Target, a bacterial acylphosphatase: MAKRFVVYGRVQGVGFRYFTWKEAERIGIKGTVRNCVDGSVEIVAEGNDDQLQDFYNWLKFGPRTASVEQVLEDNIENKRYPDFSIIHR

Starting nanobody (VHH), numbered sequentially along the chain: DVQLVESGGGLVQAGGSLRLSCAASGFTIDDYNMYWGRQAPGKGREWVSDINKGSDKTYYASSVKGRFTISRDNAKNTLYLQMNNLKPEDTALYYCVKEVRVGRGSWLVWGQGTQVTVSS

Backbone model:
Amino acid sequence: MAKRFVVYGRVQGVGFRYFTWKEAERIGIKGTVRNCVDGSVEIVAEGNDDQLQDFYNWLKFGPRTASVEQVLEDNIENKRYPDFSIIHR
Amino acid sequence: DVQLVESGGGLVQAGGSLRLSCAASGFTIDDYNMYWGRQAPGKGREWVSDINKGSDKTYYASSVKGRFTISRDNAKNTLYLQMNNLKPEDTALYYCVKEVRVGRGSWLVWGQGTQVTVSS
């Protein structure tokens, strides 16, 4: 299963992508995380239902260095990512 | 009118126990994912535990797993956090937290918090 999350708030420049990667590795989530031009953070997450639920619950809080205001969620096609990667663009 | 009122905090020695309560009004607690969060002095807010709507599935931060237990009493519309083997690093303002979901979007509603202070 795969989901796309978009996280709004004070979420760029606060280590959000690093802590998202650490949490994805802990849970077993594959995919990507990247900063968006509008100030949000986009996450692509692949996992089973329990893994995705655990990850989604964490995203709503975020790391202590961030301030998460809202999370958007969409179902997407599974692309079979081999690991979880931070996109540095 | 949604309200979340935490209680049961206090000063406790390391190794001790406390039970936090969150009285909810304005909504039915079993219809929503519910959480405990905390904020240590000078730190940001941190996830502690959650319980899924309509089920007994529970989740815990690694720092509290095996020591803390989240539960709810639907008849009293109340969320609980049983905290055992407390450590000084558990010192924080503890919040009852409710998920709100509208369409694709979700966010959290936080209570006022109850202070837990663990002395060595």

All structures and changes in binding described here are computational predictions, not experimental observations.

## R101Y

The swap R101Y, in the binder's CDR3, makes a far poorer predicted binder than the starting design. The arginine forms a salt bridge with target E73 and lies against target Y56, to which it also hydrogen-bonds. Tyrosine could in principle stack on Y56, but it has no charge to offer E73, which is a likely reason for the loss. The mutant has no reliable predicted placement on the target, so its own contacts are unknown. The starting design remains the parent sequence.

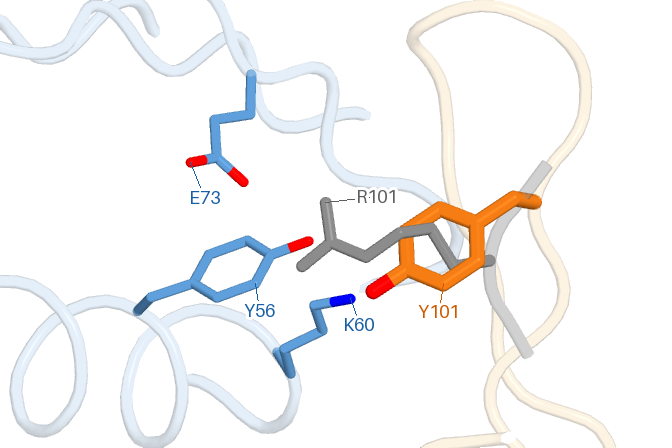
R101Y, with the old side chain in gray, the new one in orange, and target Y56, K60 and E73 in blue. The close-ups each come from a single predicted structure, whose polar contacts are dashed; some don't hold up in repeat predictions, and the text doesn't count them.

## R104L

With R104L, also in CDR3, predicted affinity decreases. R104 pairs its backbone with that of target E73, while its side chain rests on target D74 and forms a salt bridge with it. It also sits near the like charge of target R4. Leucine would relieve that repulsion but give up the salt bridge, and the result suggests that the attraction matters more. The modelled complex is too uncertain to confirm this, and R104 stays.

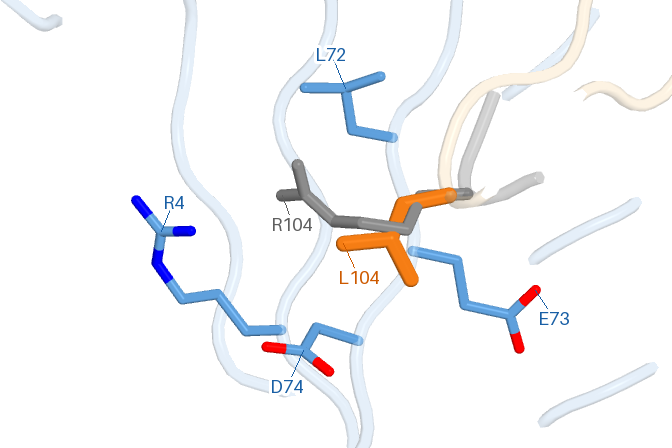
R104L beside target R4, L72, E73 and D74.

## R104N and S106R

The CDR3 double mutant R104N with S106R ranks far lower than the parent sequence. Binder S106 hydrogen-bonds to target Y56 and pairs backbone to backbone with V71, in a strand of the target. Arginine may be too long for a position held this close, and asparagine at 104 cannot keep the salt bridge to target D74. No dependable binding geometry emerges, and the effects cannot be separated. Neither swap is kept.

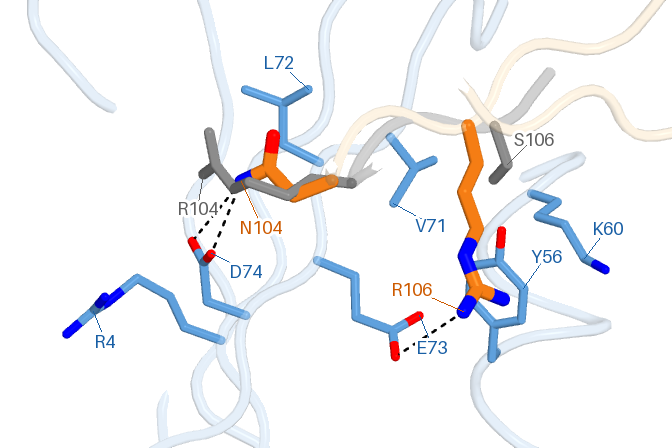
R104N and S106R, with target residues including Y56, V71, E73 and D74.

## G105L

G105L, in CDR3, gives a better predicted binder. The glycine only grazes target Q70, V71 and L72, whereas leucine settles against Q70 and L72. Covering this part of the strand with a nonpolar side chain plausibly accounts for the gain. Other contacts adjust too: binder R104 shifts its packing from target D74 to L72 while keeping its salt bridge, and binder Y59 comes to rest on target Q53. This mutant becomes the parent sequence.

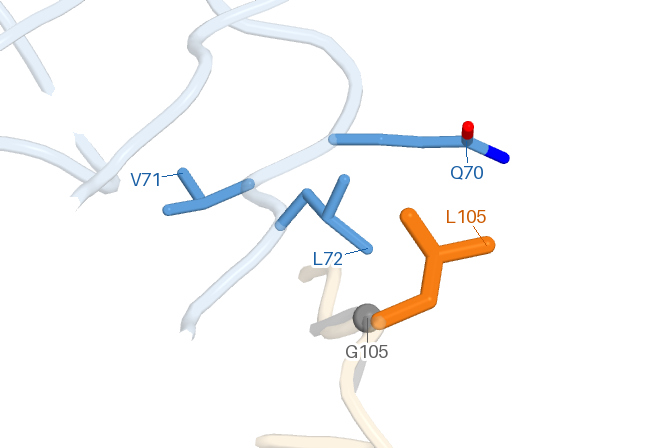
G105L against target Q70, V71 and L72.

## D30N

Predicted affinity is essentially unchanged by D30N in CDR1. Neither the aspartate nor the asparagine makes a lasting contact with the target, so removing this negative charge seems to matter little to the interface. The parent sequence keeps D30.

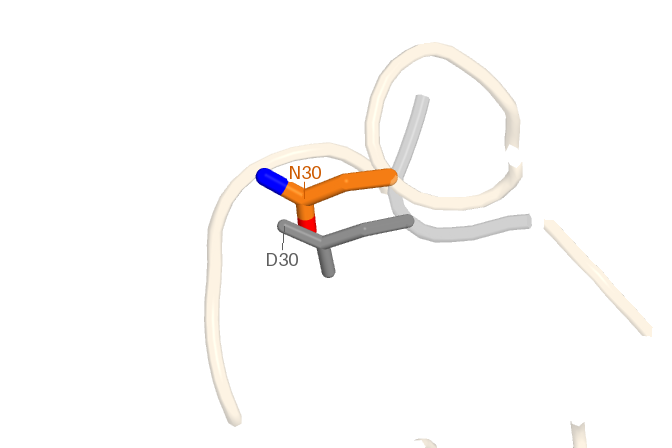
D30N, with no target residue near enough to be drawn.

## S106H and W107F

Together, the CDR3 swaps S106H and W107F sharply decrease predicted affinity. In the parent sequence, S106 hydrogen-bonds to target Y56 and to the backbone of target V71, and W107 leans on target Q70. A histidine ring may crowd the space that serine occupies, while phenylalanine offers less surface than tryptophan. Either could contribute, and the mutant cannot be placed well enough to tell. Both swaps are dropped.

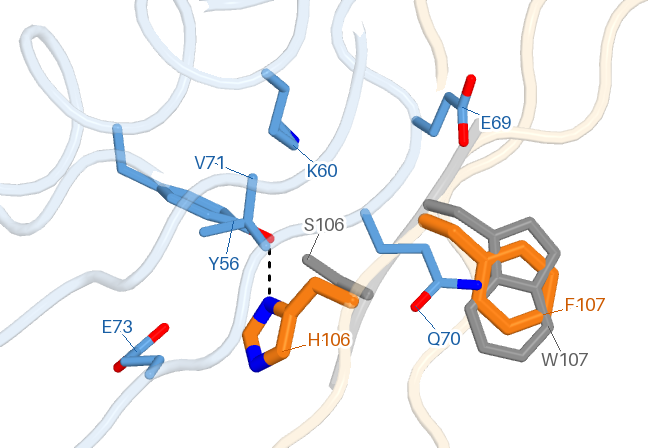
S106H and W107F, with target residues including Y56, Q70 and V71.

## R104Y

The R104Y mutant ranks lower than the parent sequence and is not carried forward. Tyrosine preserves much of what arginine does at this CDR3 position, lying against target L72 and keeping the backbone hydrogen bond with target E73. What disappears is the salt bridge to target D74. As with leucine earlier, the likely lesson is that a neutral side chain cannot stand in for the positive charge.

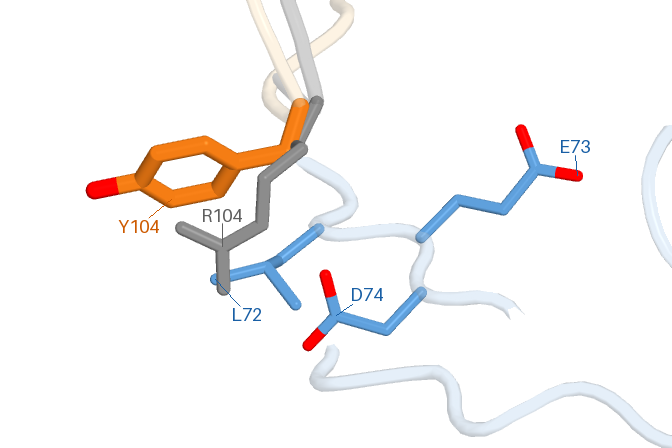
R104Y alongside target L72, E73 and D74.

## N33Q and E99R

Combining N33Q in CDR1 with E99R in CDR3 yields a much poorer predicted binder. N33 has only a glancing contact with target Q53, but E99 hydrogen-bonds to target Y56 and forms a salt bridge with target K60. Arginine would put a long, positive side chain beside that lysine, which makes it the more obvious suspect. However, neither swap is tested alone and the mutant's position on the target is unresolved. The parent sequence stands.

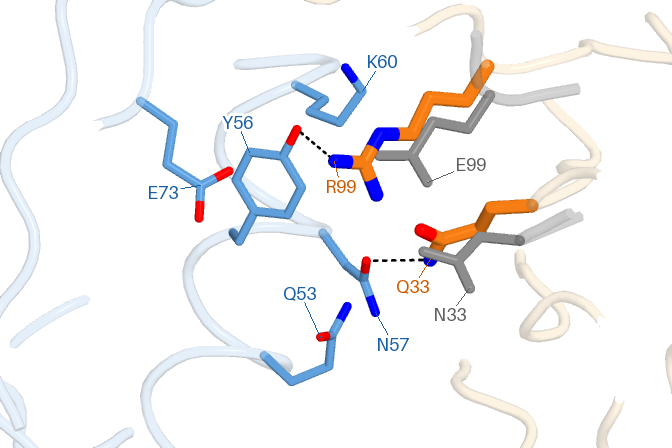
N33Q and E99R, with target residues including Q53, Y56 and K60.

## Y35N and E99S

When Y35N in CDR1 is paired with E99S in CDR3, predicted affinity increases greatly. Y35 lies across target N57, K60 and F61 and hydrogen-bonds to N57 and K60. The smaller N35 keeps the bond to K60 and the contact with F61, but lets go of N57. S99 hydrogen-bonds to target K60, replacing the glutamate's salt bridge to that lysine and giving up its bond to target Y56.

Meanwhile, binder D50 in CDR2 loses its hydrogen bond to target N57 and forms a salt bridge with K60. The lysine thus changes acidic partners and is flanked by small polar groups. One reading is that the shorter side chains make room for this arrangement, though the gain can be credited only to the pair. Both swaps join G105L in the parent sequence.

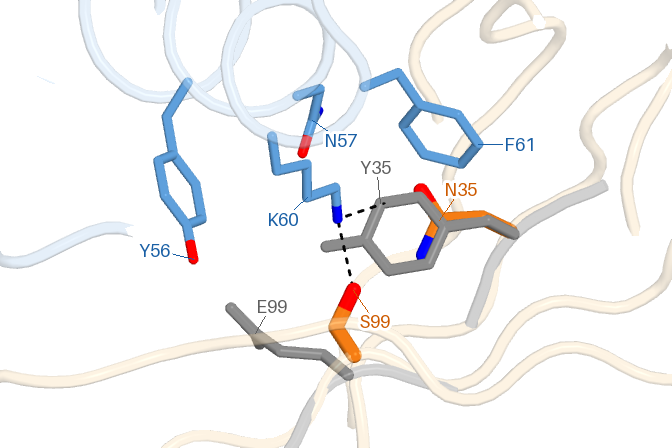
Y35N and E99S around target Y56, N57, K60 and F61.

## R104Y in the updated parent sequence

In the parent sequence that now carries N35 and S99, R104Y again makes a poorer predicted binder. Tyrosine keeps the backbone hydrogen bond with target E73, and this time rests on E73 instead of L72. The packing differs between the two tyrosine mutants, but both lack the salt bridge to target D74, which strengthens the case for charge. R104 is retained.

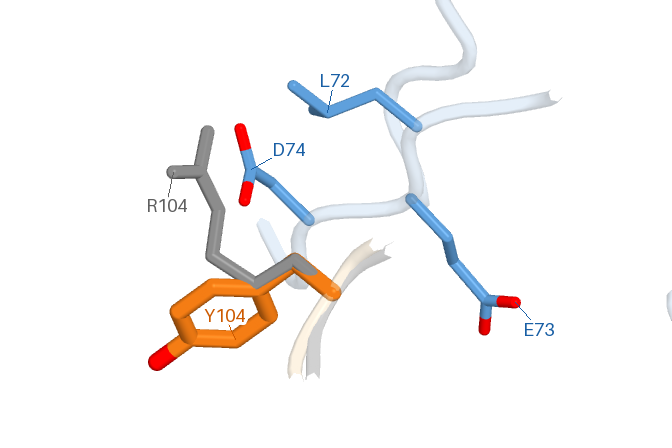
R104Y with target L72, E73 and D74.

## L105D and S106N

The mutant carrying L105D and S106N in CDR3 ranks far lower. D105 hydrogen-bonds to target Q70 and still touches target L72. N106 keeps the serine's hydrogen bonds to target Y56 and V71 and adds packing against both. The contacts alone therefore do not explain the drop. There may be a cost to stripping water from a carboxylate beside the nonpolar L72, or to fitting a larger residue at 106. Neither swap is adopted.

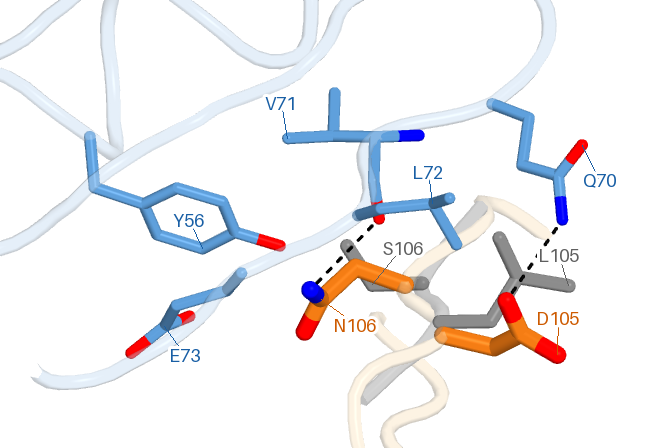
L105D and S106N near target Y56, Q70, V71, L72 and E73.

## L105V and L108Y

Predicted affinity decreases steeply with the CDR3 pair L105V and L108Y. Binder L105 covers target Q70 and L72, and binder L108 sits against target K60 and F61. Valine has a shorter reach than leucine, while tyrosine brings a large ring that could disturb the arrangement around K60. These remain possibilities, since the prediction does not settle on a bound position. Both leucines stay.

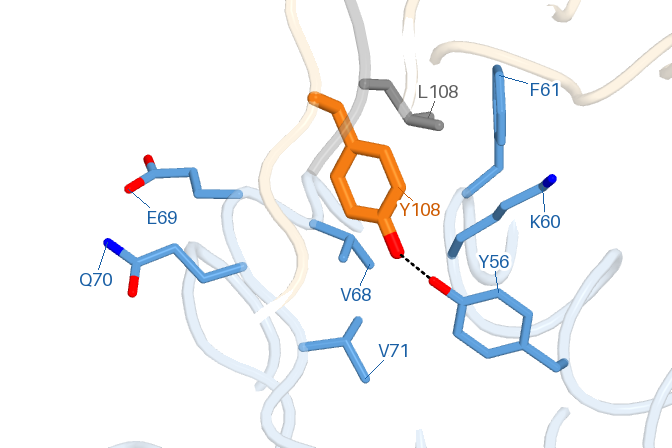
L108Y, with target residues including Y56, K60 and F61.

## S106G and L108I

S106G with L108I, both in CDR3, produces a far poorer predicted binder. Glycine removes the serine hydroxyl next to target Y56 and may loosen the backbone that pairs with target V71. Isoleucine is as nonpolar as leucine but branches nearer the backbone, so it may fit target K60 and F61 less well. There is no trustworthy structure from which to apportion the loss, and the parent sequence is unchanged.

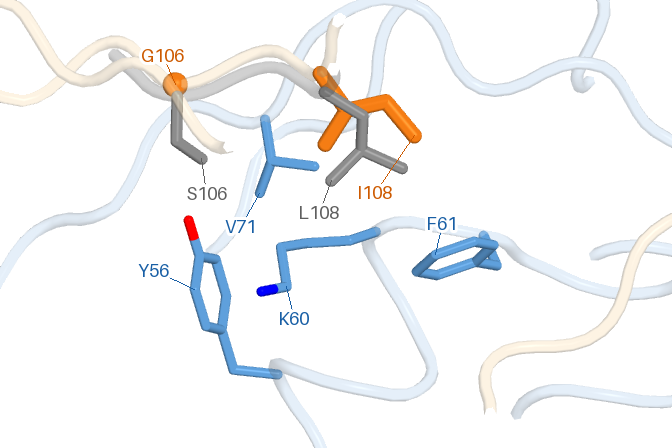
S106G and L108I beside target Y56, K60, F61 and V71.

## N52L

The CDR2 mutant N52L ranks about level with the parent sequence. Asparagine only brushes target Q53, and leucine makes fuller contact with it. That extra contact brings no clear predicted benefit, perhaps because a polar glutamine offers leucine little nonpolar surface to bury. N52 is kept.

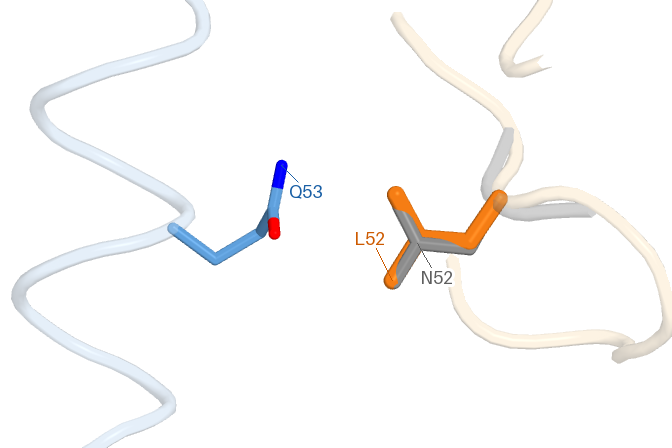
N52L next to target Q53.

## N52T and R104I

With N52T in CDR2 and R104I in CDR3, the design ranks much lower. Threonine loses the marginal contact with target Q53. Isoleucine maintains the packing on target L72 and the backbone bond with target E73, but cannot form the salt bridge to target D74. The earlier results at 104 point to the missing charge as a probable cause. Neither swap goes forward.

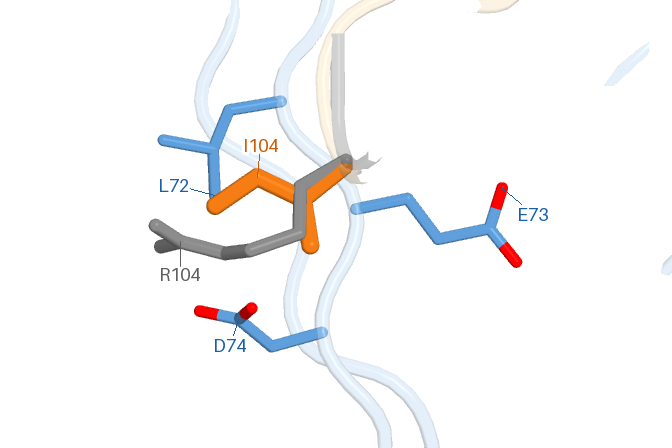
R104I facing target L72, E73 and D74.

## L105F

L105F leaves predicted affinity about where it is. Phenylalanine lies on target Q70 and L72 just as leucine does. This CDR3 position appears to accept either an aliphatic or an aromatic side chain, with no evident reward for the extra size. The parent sequence keeps leucine.

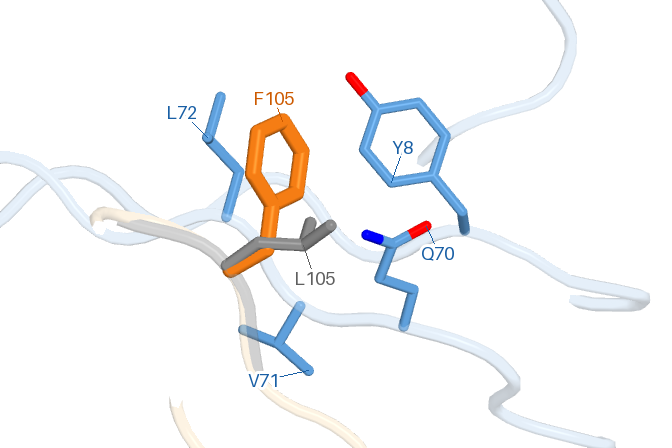
L105F with target Y8, Q70, V71 and L72.

## N52T

On its own, N52T is neither a clearly better nor a clearly poorer predicted binder, and it is not adopted. Threonine makes no persistent contact with the target, so the asparagine's light touch on target Q53 seems dispensable. This also suggests that R104I is mainly responsible for the large loss when the two swaps are combined.

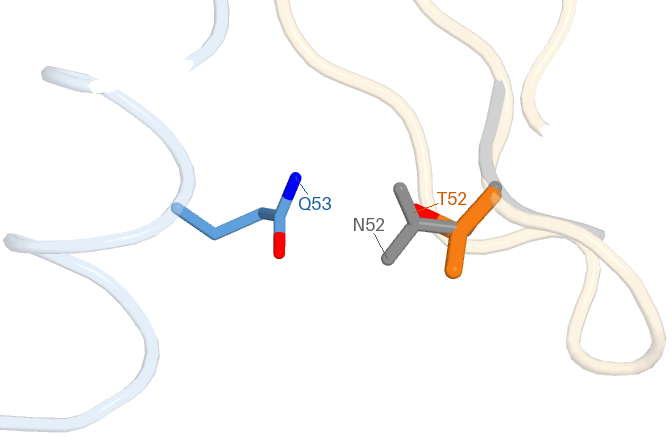
N52T near target Q53.

## V97F

V97F, at the base of CDR3, causes a large decrease in predicted affinity. Both side chains contact target F61, but with phenylalanine present, binder N35 loses its hydrogen bond to target K60 and its contact with F61. Binder W47 also comes away from target N57. The larger ring appears to keep its own contact at the expense of its neighbors, so V97 stays.

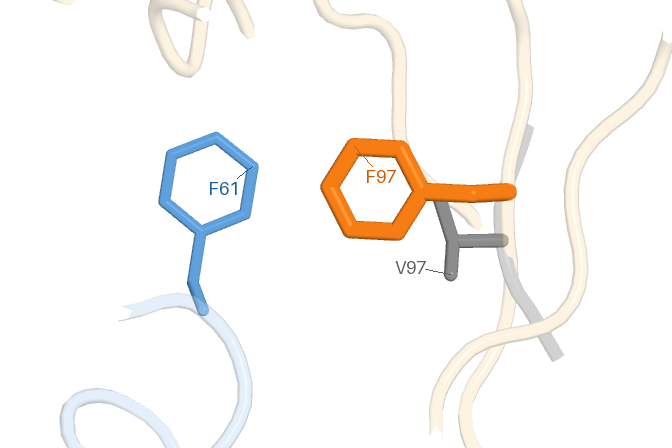
V97F against target F61.

## N35Y

The CDR1 swap N35Y, which restores tyrosine while leaving S99 in place, ranks far lower than the parent sequence. Tyrosine still touches target F61, but it hydrogen-bonds to and lies against target N57, and the bond to target K60 is gone. Binder D50 loses its salt bridge to K60, and binder W47 and Y59 part from target N57 and Q53, respectively.

Asparagine at 35 therefore matters when S99 is present, probably in part because it lets binder D50 reach the lysine. Whether S99 is also needed remains open, since no mutant pairs N35 with E99. The reversal is not kept.

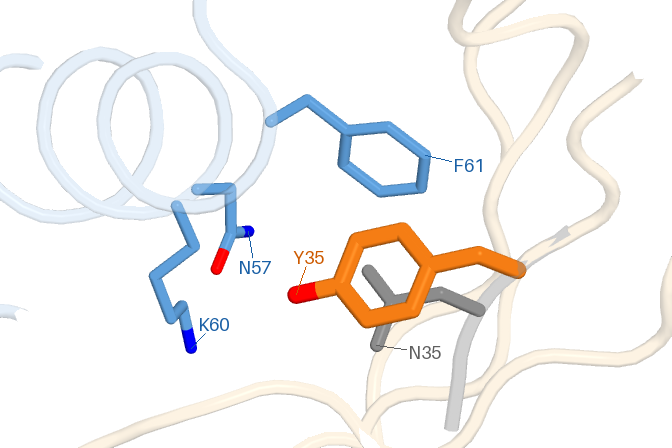
N35Y beside target N57, K60 and F61.

## The resulting design and what the target favors

The best design overall carries Y35N, E99S and G105L: DVQLVESGGGLVQAGGSLRLSCAASGFTIDDYNMNWGRQAPGKGREWVSDINKGSDKTYYASSVKGRFTISRDNAKNTLYLQMNNLKPEDTALYYCVKSVRVGRLSWLVWGQGTQVTVSS

It ranks far higher than the starting nanobody, and its interface is predicted with moderate confidence.

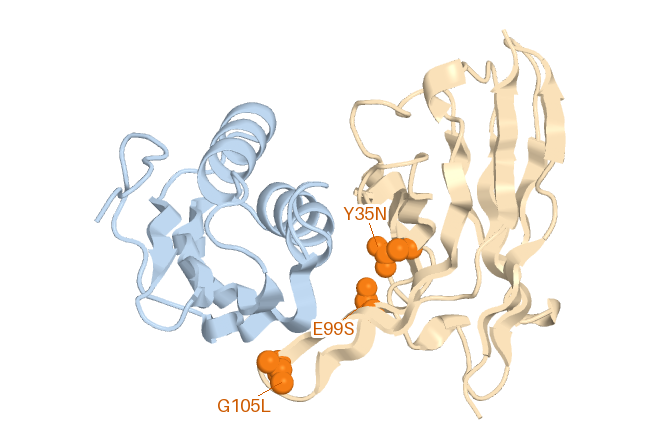
The whole final complex, with the target in pale blue, the binder in pale orange, and the side chains that differ from the start as orange spheres.

Around target K60, the predictions favor small polar side chains and a well-placed acid: binder N35 and S99 supply hydrogen bonds, and binder D50 supplies the salt bridge. The adjacent target F61 is enclosed by binder N35, W47, V97, L108 and W110. This mostly nonpolar enclosure seems to have little spare room, as tyrosine at 35 and phenylalanine at 97 are both strongly disfavored.

Along the target strand from Q70 to D74, the favored designs pair the CDR3 backbone at 104 and 106 with target E73 and V71. They keep arginines at binder 101 and 104 for the acidic side chains of target E73 and D74, and place a sizable nonpolar residue, leucine or phenylalanine, at 105 over target Q70 and L72. Serine at 106 and leucine at 108 are the safest choices. Every mutant that changes either ranks far lower, although each also carries a second swap.

Elsewhere, binder E46 and K57 form salt bridges with target R64 and D50, respectively, and binder Y59 rests on target Q53 and D54, but no swap tests these positions. Binder positions 30 and 52 are largely indifferent to the single swaps tried. Above all, the predictions argue against neutralizing the arginines at 101 and 104 and against adding bulk around target K60 and F61.